Engineer: The target is a bacterial DUF2949 domain-containing protein: MNNYVSREMIIYLFNVLGLDESTIELGIKLSLKNNTPLPILLWSYGMLTIEELDKLYSFLFQKMD

The starting nanobody, numbered sequentially along its chain, is: QVQLQESGGGSVQPGGSLTLSCAASGYDFFFHSMGWFRQAPGKENEGVAAISMLGSSTTYADSVKGRFTISRDNAKDTVYLRMNSLKPEDTAIYYCASGLLSLSSLEGYKYWGQGTQVTVSS

Predicted structure:
């Protein structure tokens, strides 16, 4: 997948942050259409709090190590 | 090279069970909805079961509800169809198919397997 959407993002959103799959699927479609990172898009639509957004990116940076 | 490889087909008596597997390679399986389709001789291809990317949504044809269970293992890039209480009318070639995100029609499935034969007869 591209830099806007990754498997790790989706797993965290679903398993840790508890977003339902239909919300994630819509977010993926919009992210790819609009060339906007999925976490930022979800946050901008009110589907994530800023705290949840921060947790997700902290997780992703640790996985990149 | 995209490949969907079905396995697990065969012959069973009515009331029997089979589990079909479909191993995917050559593309990013995780992001795709997966479906099982079947075609009996002289009949049109019909949808049997489908499962969403994360597995939280499944759909079934009315003729198989309660008897068939679709599942997926995203760590193994594999989708399964557990078939119980098989009937002669379930005899068909079963195809695994892969599409993008929550597609409900044949047009939305881009990748198709070669098929595996299931025969139910006494």
């Amino acid at each position: 997948m591209n830099n806007y959407v990754s498997r790790e993002m989706i797993i965290y959103l679903f398993n840790v942050l508890g977003l339902d799959e239909s919300t994630i699927e819509l977010g993926i479609k919009l992210s790819l259409k609009n060339n906007t990172p999925l976490p930022i898009l979800l946050w901008s639509y009110g589907m994530l709090t800023i705290e949840e957004l921060d947790k997700l990116y902290s997780f992703l940076f640790q996985k990149m190590d | 090279q995209v490949q969907l490889q079905e396995s697990g087909g065969g012959s069973v008596q009515p009331g029997g069970s089979l589990t079909l597997s479909c191993a995917a390679s050559g593309y990013d399986f995780f992001f795709h909805s997966m479906g099982w389709f079947r075609q009996a001789p002289g009949k049109e291809n019909e949808g049997v079961a489908a499962i969403s990317m994360l597995g939280s949504s499944t759909t079934y044809a009315d003729s198989v509800k309660g008897r068939f269970t679709i599942s997926r293992d995203n760590a193994k890039d594999t989708v399964y169809l557990r078939m119980n209480s098989l009937k002669p009318e379930d005899t068909a070639i079963y195809y695994c198919a892969s599409g993008l995100l929550s597609l409900s029609s044949l047009e939305g499935y881009k990748y198709w397997g070669q098929g595996t034969q299931v025969t139910v007869s006494s």

Analyst: Every structure and outcome here is a computational prediction, not an assay result.

Engineer: The first step makes F30→Q in the binder's CDR1 and S56→K in CDR2. What happens?

Analyst: The pair is expected to hurt. F30 lies against target R7, I10 and I11, while S56 hydrogen-bonds to target E21. The variant has no reliable pose, and neither mutation can be singled out.

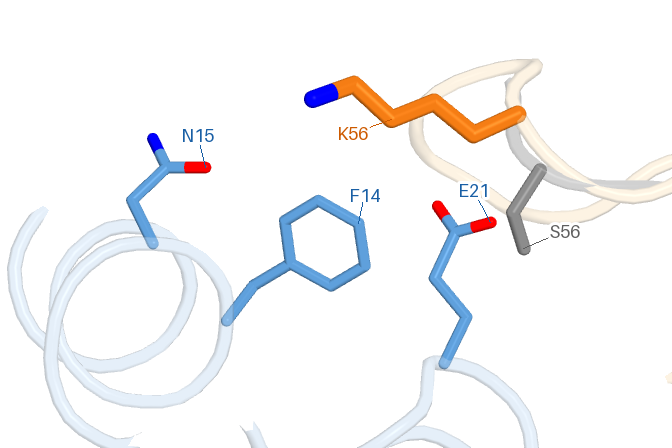
S56→K near target F14, N15 and E21, with the old side chain gray, the new orange and the target blue. Here and below, any dashes link polar atoms that lie close in one sampled model; the text counts only contacts that most of the models share.

Engineer: What about F31→Y in CDR1 with L100→F in CDR3?

Analyst: The calculation favors this, making it the parent. Y31 keeps target M1, R7 and I10, loses S6, and hydrogen-bonds to R7's backbone, presumably through its hydroxyl. F100 reaches target M1 and L32, where leucine had no lasting contact. Either gain could be responsible.

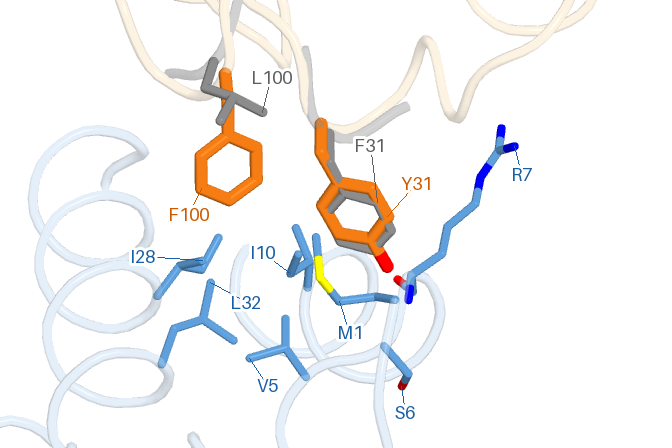
F31→Y and L100→F with target M1, R7, I10 and L32.

Engineer: And M53→F in CDR2 with L103→G in CDR3?

Analyst: They are predicted to stabilize the complex, and both carry forward. F53 retains target I28 and the backbone bond to E21, trading I10 for packing against E21 and E25. Binder L101 also gains E25. Position 103 makes no persistent contact either way, though its contribution can't be excluded.

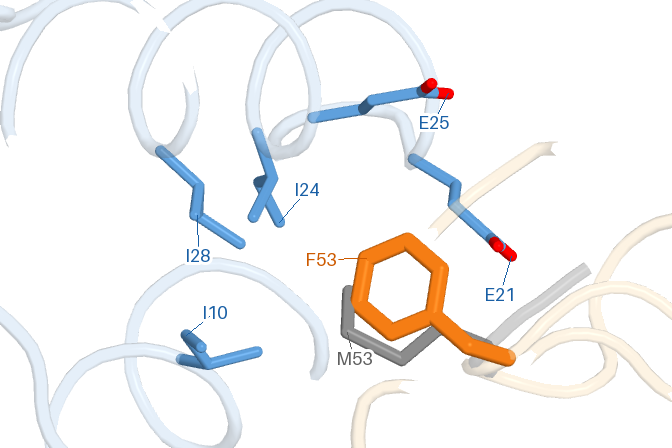
M53→F among target I10, E21, E25 and I28.

Engineer: How does F30→H do alone?

Analyst: It is strongly disfavored, and no dependable pose emerges. Histidine keeps a ring but is smaller and more polar, probably a poor match for target I10 and I11.

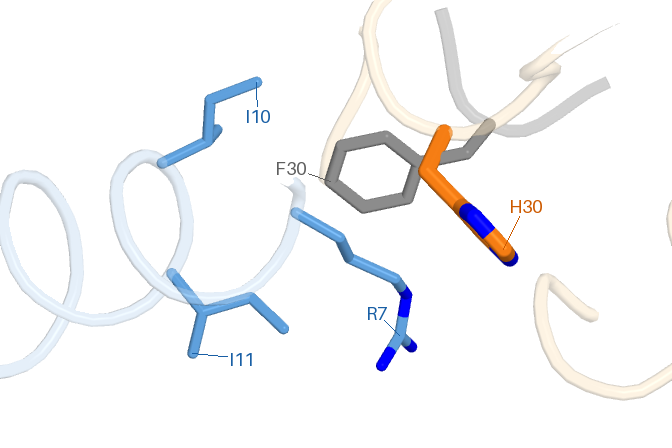
F30→H beside target R7, I10 and I11.

Engineer: Suppose the binder takes S52→P and F53→S.

Analyst: The predicted effect is negative. P52 touches target E21 without serine's hydrogen bond, and S53 keeps its backbone bond but loses the ring's packing on E21, E25 and I28. New E21 contacts from binder G55 and S56 apparently don't compensate.

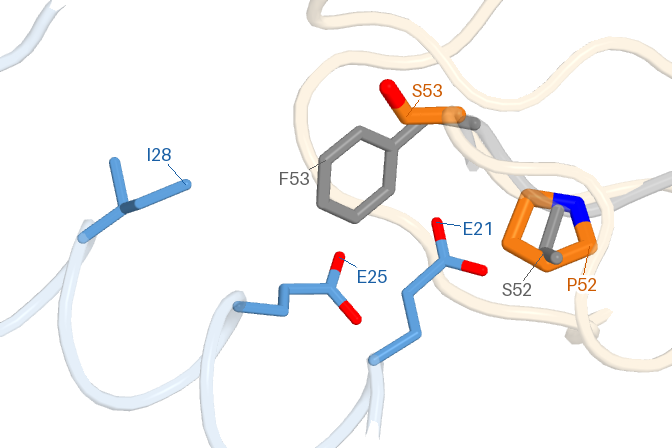
S52→P and F53→S with target E21, E25 and I28.

Engineer: What of F30→M with the reversion Y31→F?

Analyst: That is expected to reduce affinity sharply. The variant can't be placed with confidence. It removes both the ring lying on target I10 and I11 and the hydroxyl that likely bonds to R7's backbone, so both may matter.

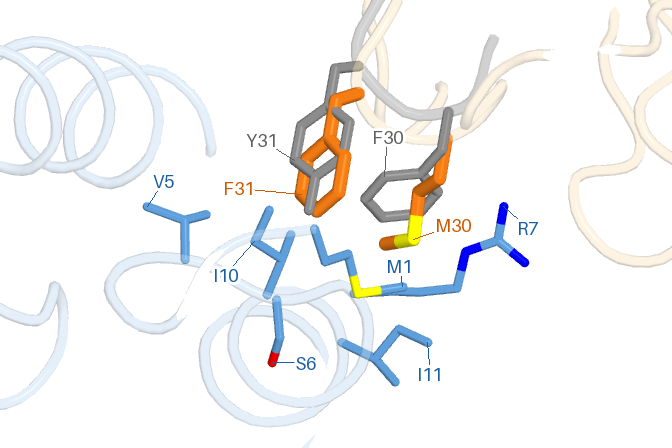
F30→M and Y31→F near target M1, R7, I10 and I11.

Engineer: Next is D28→P in CDR1 with S52→D.

Analyst: The calculation heavily disfavors them and gives no trustworthy pose. Proline can't keep D28's salt bridge to target R7, and aspartate would put a negative charge beside target E21, where serine makes a hydrogen bond.

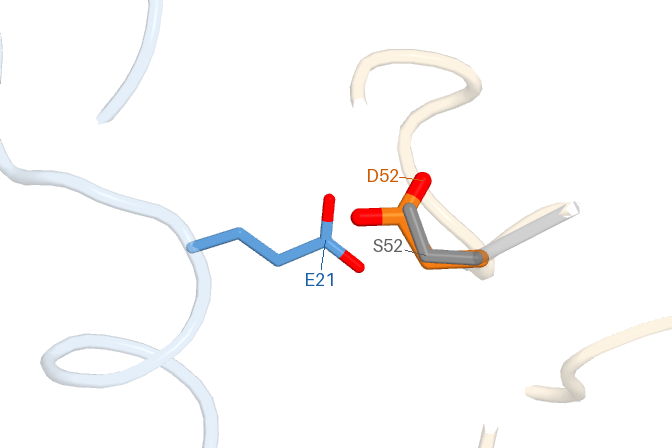
S52→D beside target E21, with the variant laid onto the parent's pose.

Engineer: How about F30→W with S102→H in CDR3?

Analyst: These are predicted to destabilize the complex greatly, leaving its geometry uncertain. Tryptophan may be too bulky against target R7, I10 and I11, or histidine may disrupt S102's hydrogen bonds to target E25.

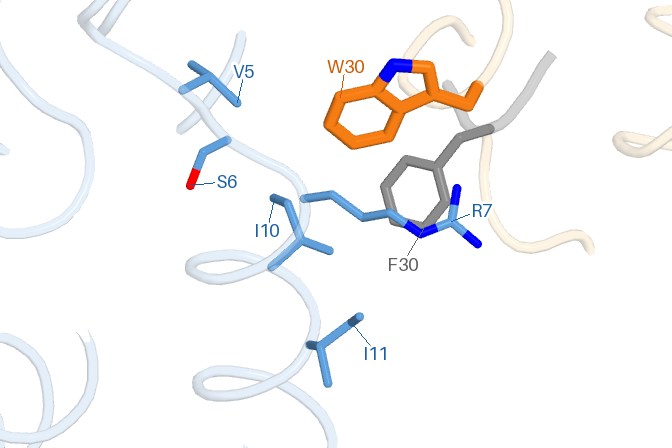
F30→W against target R7, I10 and I11.

Engineer: And L54→V with S102→R?

Analyst: The predicted effect is strongly negative. The shorter V54 keeps target F14 and E21 but no longer reaches I10 or I24. R102 only grazes target E25 despite their opposite charges, losing serine's hydrogen bonds. Either loss could outweigh the contacts gained by binder F53 and L101.

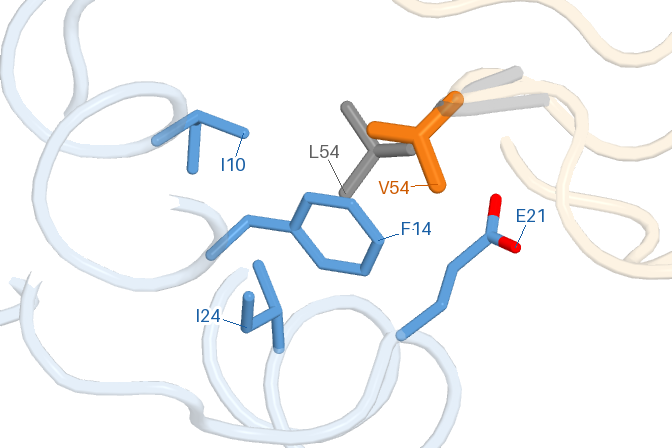
L54→V with target I10, F14, E21 and I24.

Engineer: What do F30→L and Y31→H give?

Analyst: They are expected to hurt badly. Without a credible pose, I can only infer that the smaller side chains cover the target's surface around R7 and I10 less well.

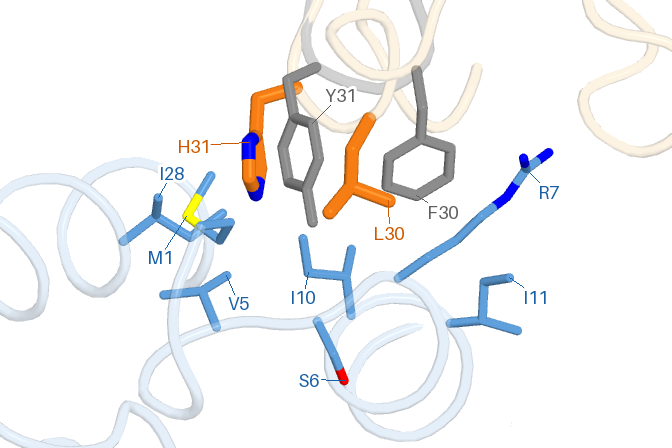
F30→L and Y31→H near target M1, V5, R7 and I10.

Engineer: Does S57→T in CDR2 change anything?

Analyst: The predicted effect is neutral, so the parent stays. S57 only brushes target E21, and threonine has no regular partner. Binder S56 loses target F14 at no apparent cost.

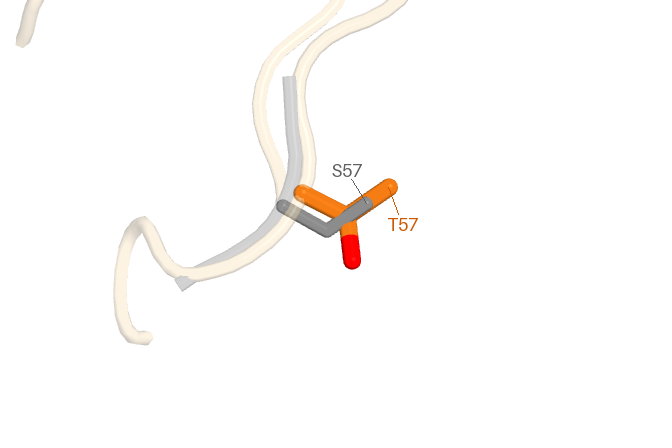
S57→T, with no target residue close enough to draw.

Engineer: What about G99→I in CDR3?

Analyst: It is expected to enhance affinity and joins the parent. Neither residue steadily touches the target, so direct contacts don't explain it. Elsewhere, binder F53 gains target I10, binder L101 makes a backbone hydrogen bond to target K29, and binder F30 loses target I11. Replacing flexible glycine may steady the loop.

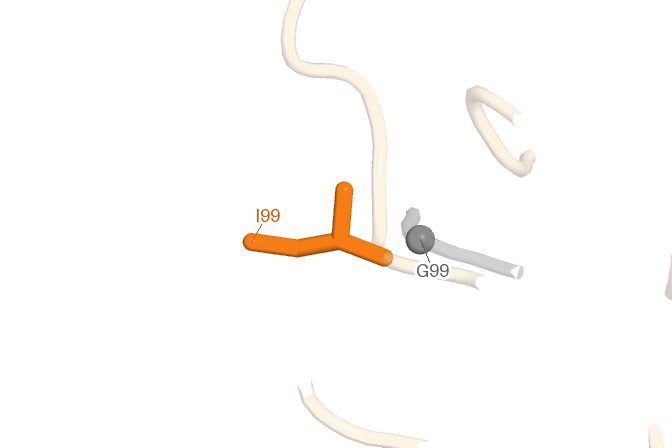
G99→I, with no target residue within drawing range.

Engineer: Now take L54→P with S57→G.

Analyst: This step is strongly disfavored, with no convincing pose. L54 nestles against target I10 and F14 and bonds to E21 through its backbone. Proline lacks both leucine's reach and an amide hydrogen, while glycine may loosen the loop.

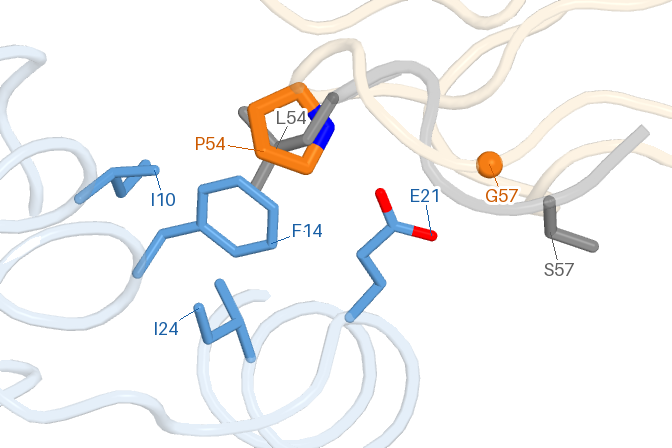
L54→P and S57→G with target I10, F14, E21 and I24.

Engineer: How do D28→T and F53→V fare?

Analyst: A large drop in affinity is expected. T28 gives up the salt bridge to target R7. V53 holds the backbone bond to target E21 but none of the ring's packing against I10, E21, E25 and I28.

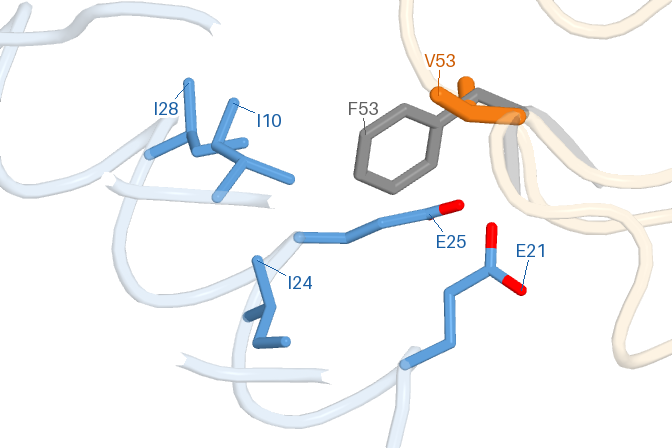
F53→V among target I10, E21, E25 and I28.

Engineer: And D28→Q with Y31→V?

Analyst: They are predicted to destabilize the complex. Both new residues touch only target M1. The salt bridge to target R7 goes, as do tyrosine's hydrogen bond and its contacts with V5 and I10. A new backbone bond from binder N74 to R7 may soften the loss.

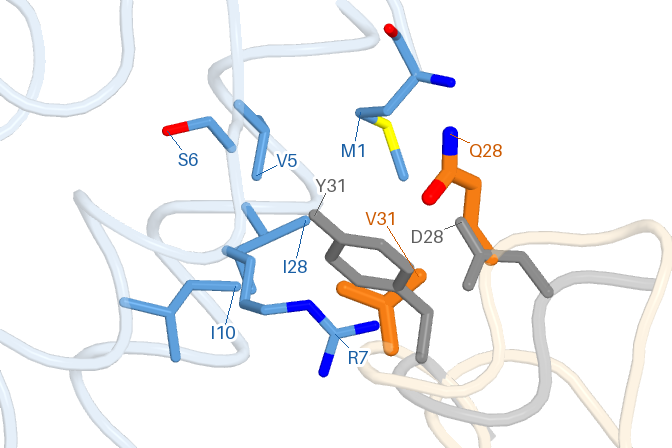
D28→Q and Y31→V near target M1, V5, R7 and I10.

Engineer: What comes of F53→W with E107→G in CDR3?

Analyst: The calculation disfavors the pair, and the contacts don't show why. W53 keeps phenylalanine's partners, adds target I24, and hydrogen-bonds to E21 and E25, although binder Y31 loses target V5. Position 107 has no stable target contact, but glycine there might unsettle the loop.

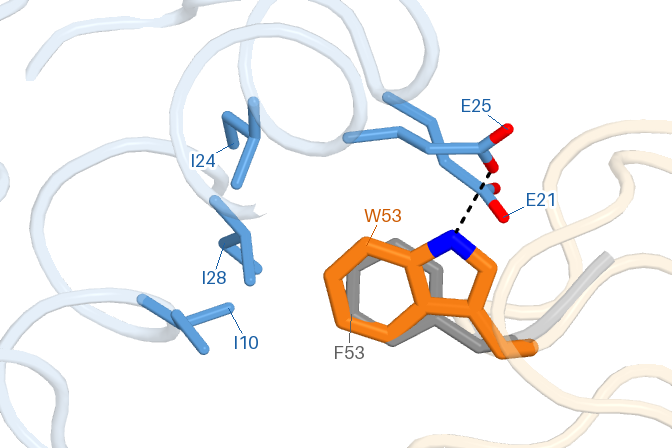
F53→W with target I10, E21, I24, E25 and I28.

Engineer: What does S56→G do?

Analyst: Essentially no change is predicted, and the parent keeps serine. Glycine loses the side-chain hydrogen bond to target E21 but preserves the backbone one, suggesting this hydroxyl is dispensable.

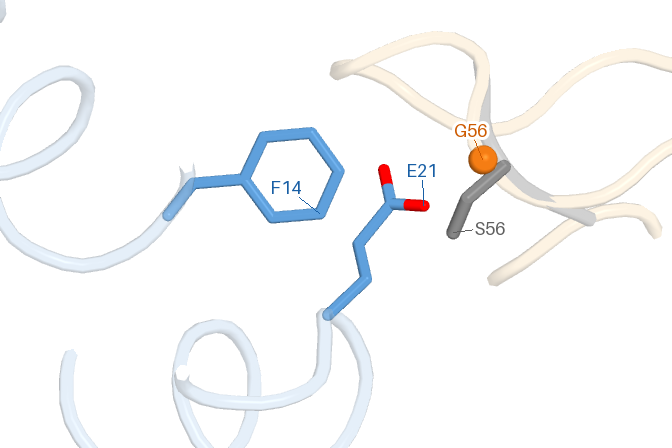
S56→G beside target F14 and E21.

Engineer: How about F30→V?

Analyst: It is expected to hurt severely. Valine still touches target R7 but falls short of I10. Binder D28 also swaps its R7 salt bridge for a bond to target M1's backbone, so the ring may help position its neighbors.

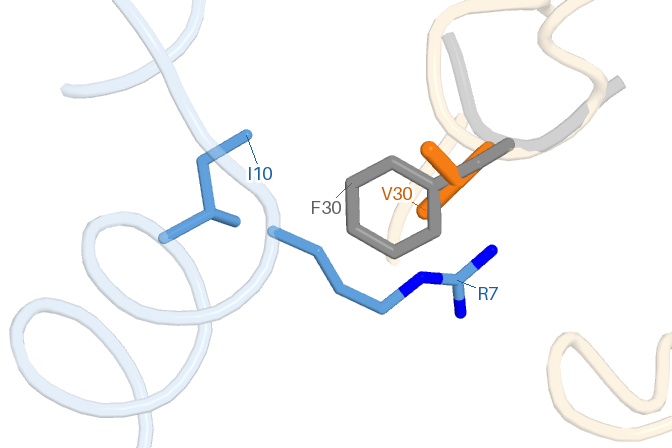
F30→V with target R7 and I10.

Engineer: And S52→D by itself?

Analyst: The predicted effect is large and negative. A hydrogen bond to target E21 gives way to two negative charges side by side. Binder F53 loses its E21 backbone bond and E25 contact, and binder L54 loses target I10, as though repulsion displaces CDR2.

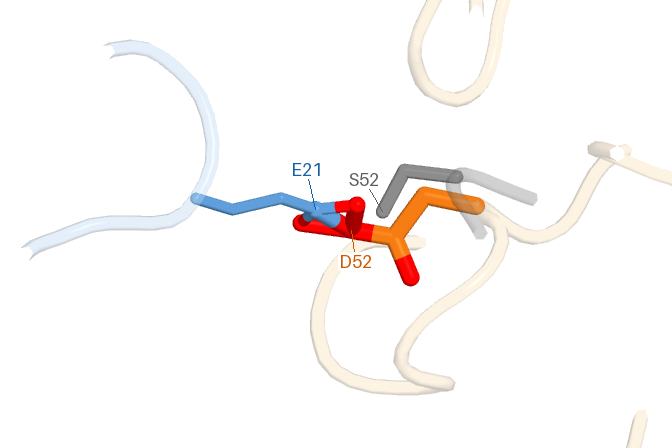
S52→D next to target E21.

Engineer: Which design comes out best overall?

Analyst: The one carrying F31→Y, M53→F, G99→I, L100→F and L103→G. The calculation strongly favors it over the start and models its interface with confidence: QVQLQESGGGSVQPGGSLTLSCAASGYDFFYHSMGWFRQAPGKENEGVAAISFLGSSTTYADSVKGRFTISRDNAKDTVYLRMNSLKPEDTAIYYCASIFLSGSSLEGYKYWGQGTQVTVSS

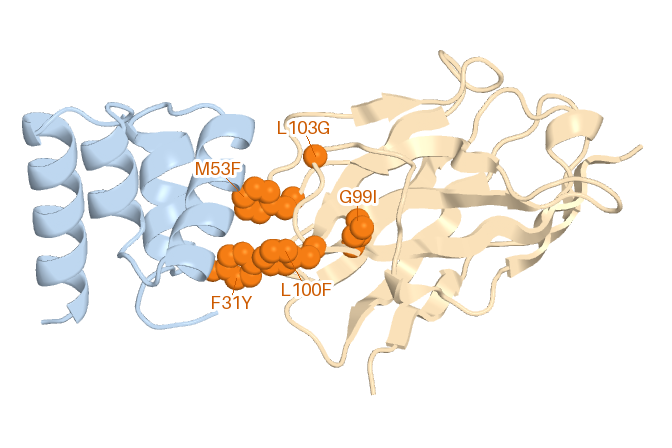
The final complex, with the target pale blue, the binder pale orange and side chains that differ from the start as orange spheres.

Engineer: So what does this target want from a binder?

Analyst: The predictions favor hydrophobic cover for target I10, F14 and I28, with polar partners for R7, E21 and E25. In the binder's CDR1, that means acidic D28, phenylalanine at 30 and tyrosine at 31. In CDR2, they favor a small, neutral hydrogen-bond donor at 52, phenylalanine at 53 and leucine at 54, with backbone groups free to bond to target E21. In CDR3, F100 covers target M1, L101 lies across target E25, I28 and K29, and the backbones of S102 and G103 bond to E25. Isoleucine at 99 seems to help indirectly.

Binder positions 56 and 57 tolerate the small single changes tried. The predictions argue most clearly against a negative charge at 52 and against replacing F30, since every variant lacking it is disfavored. Shrinking 31, 53 or 54, removing D28, putting bulk at 102 and adding prolines also look unfavorable, though that evidence comes only from paired mutations.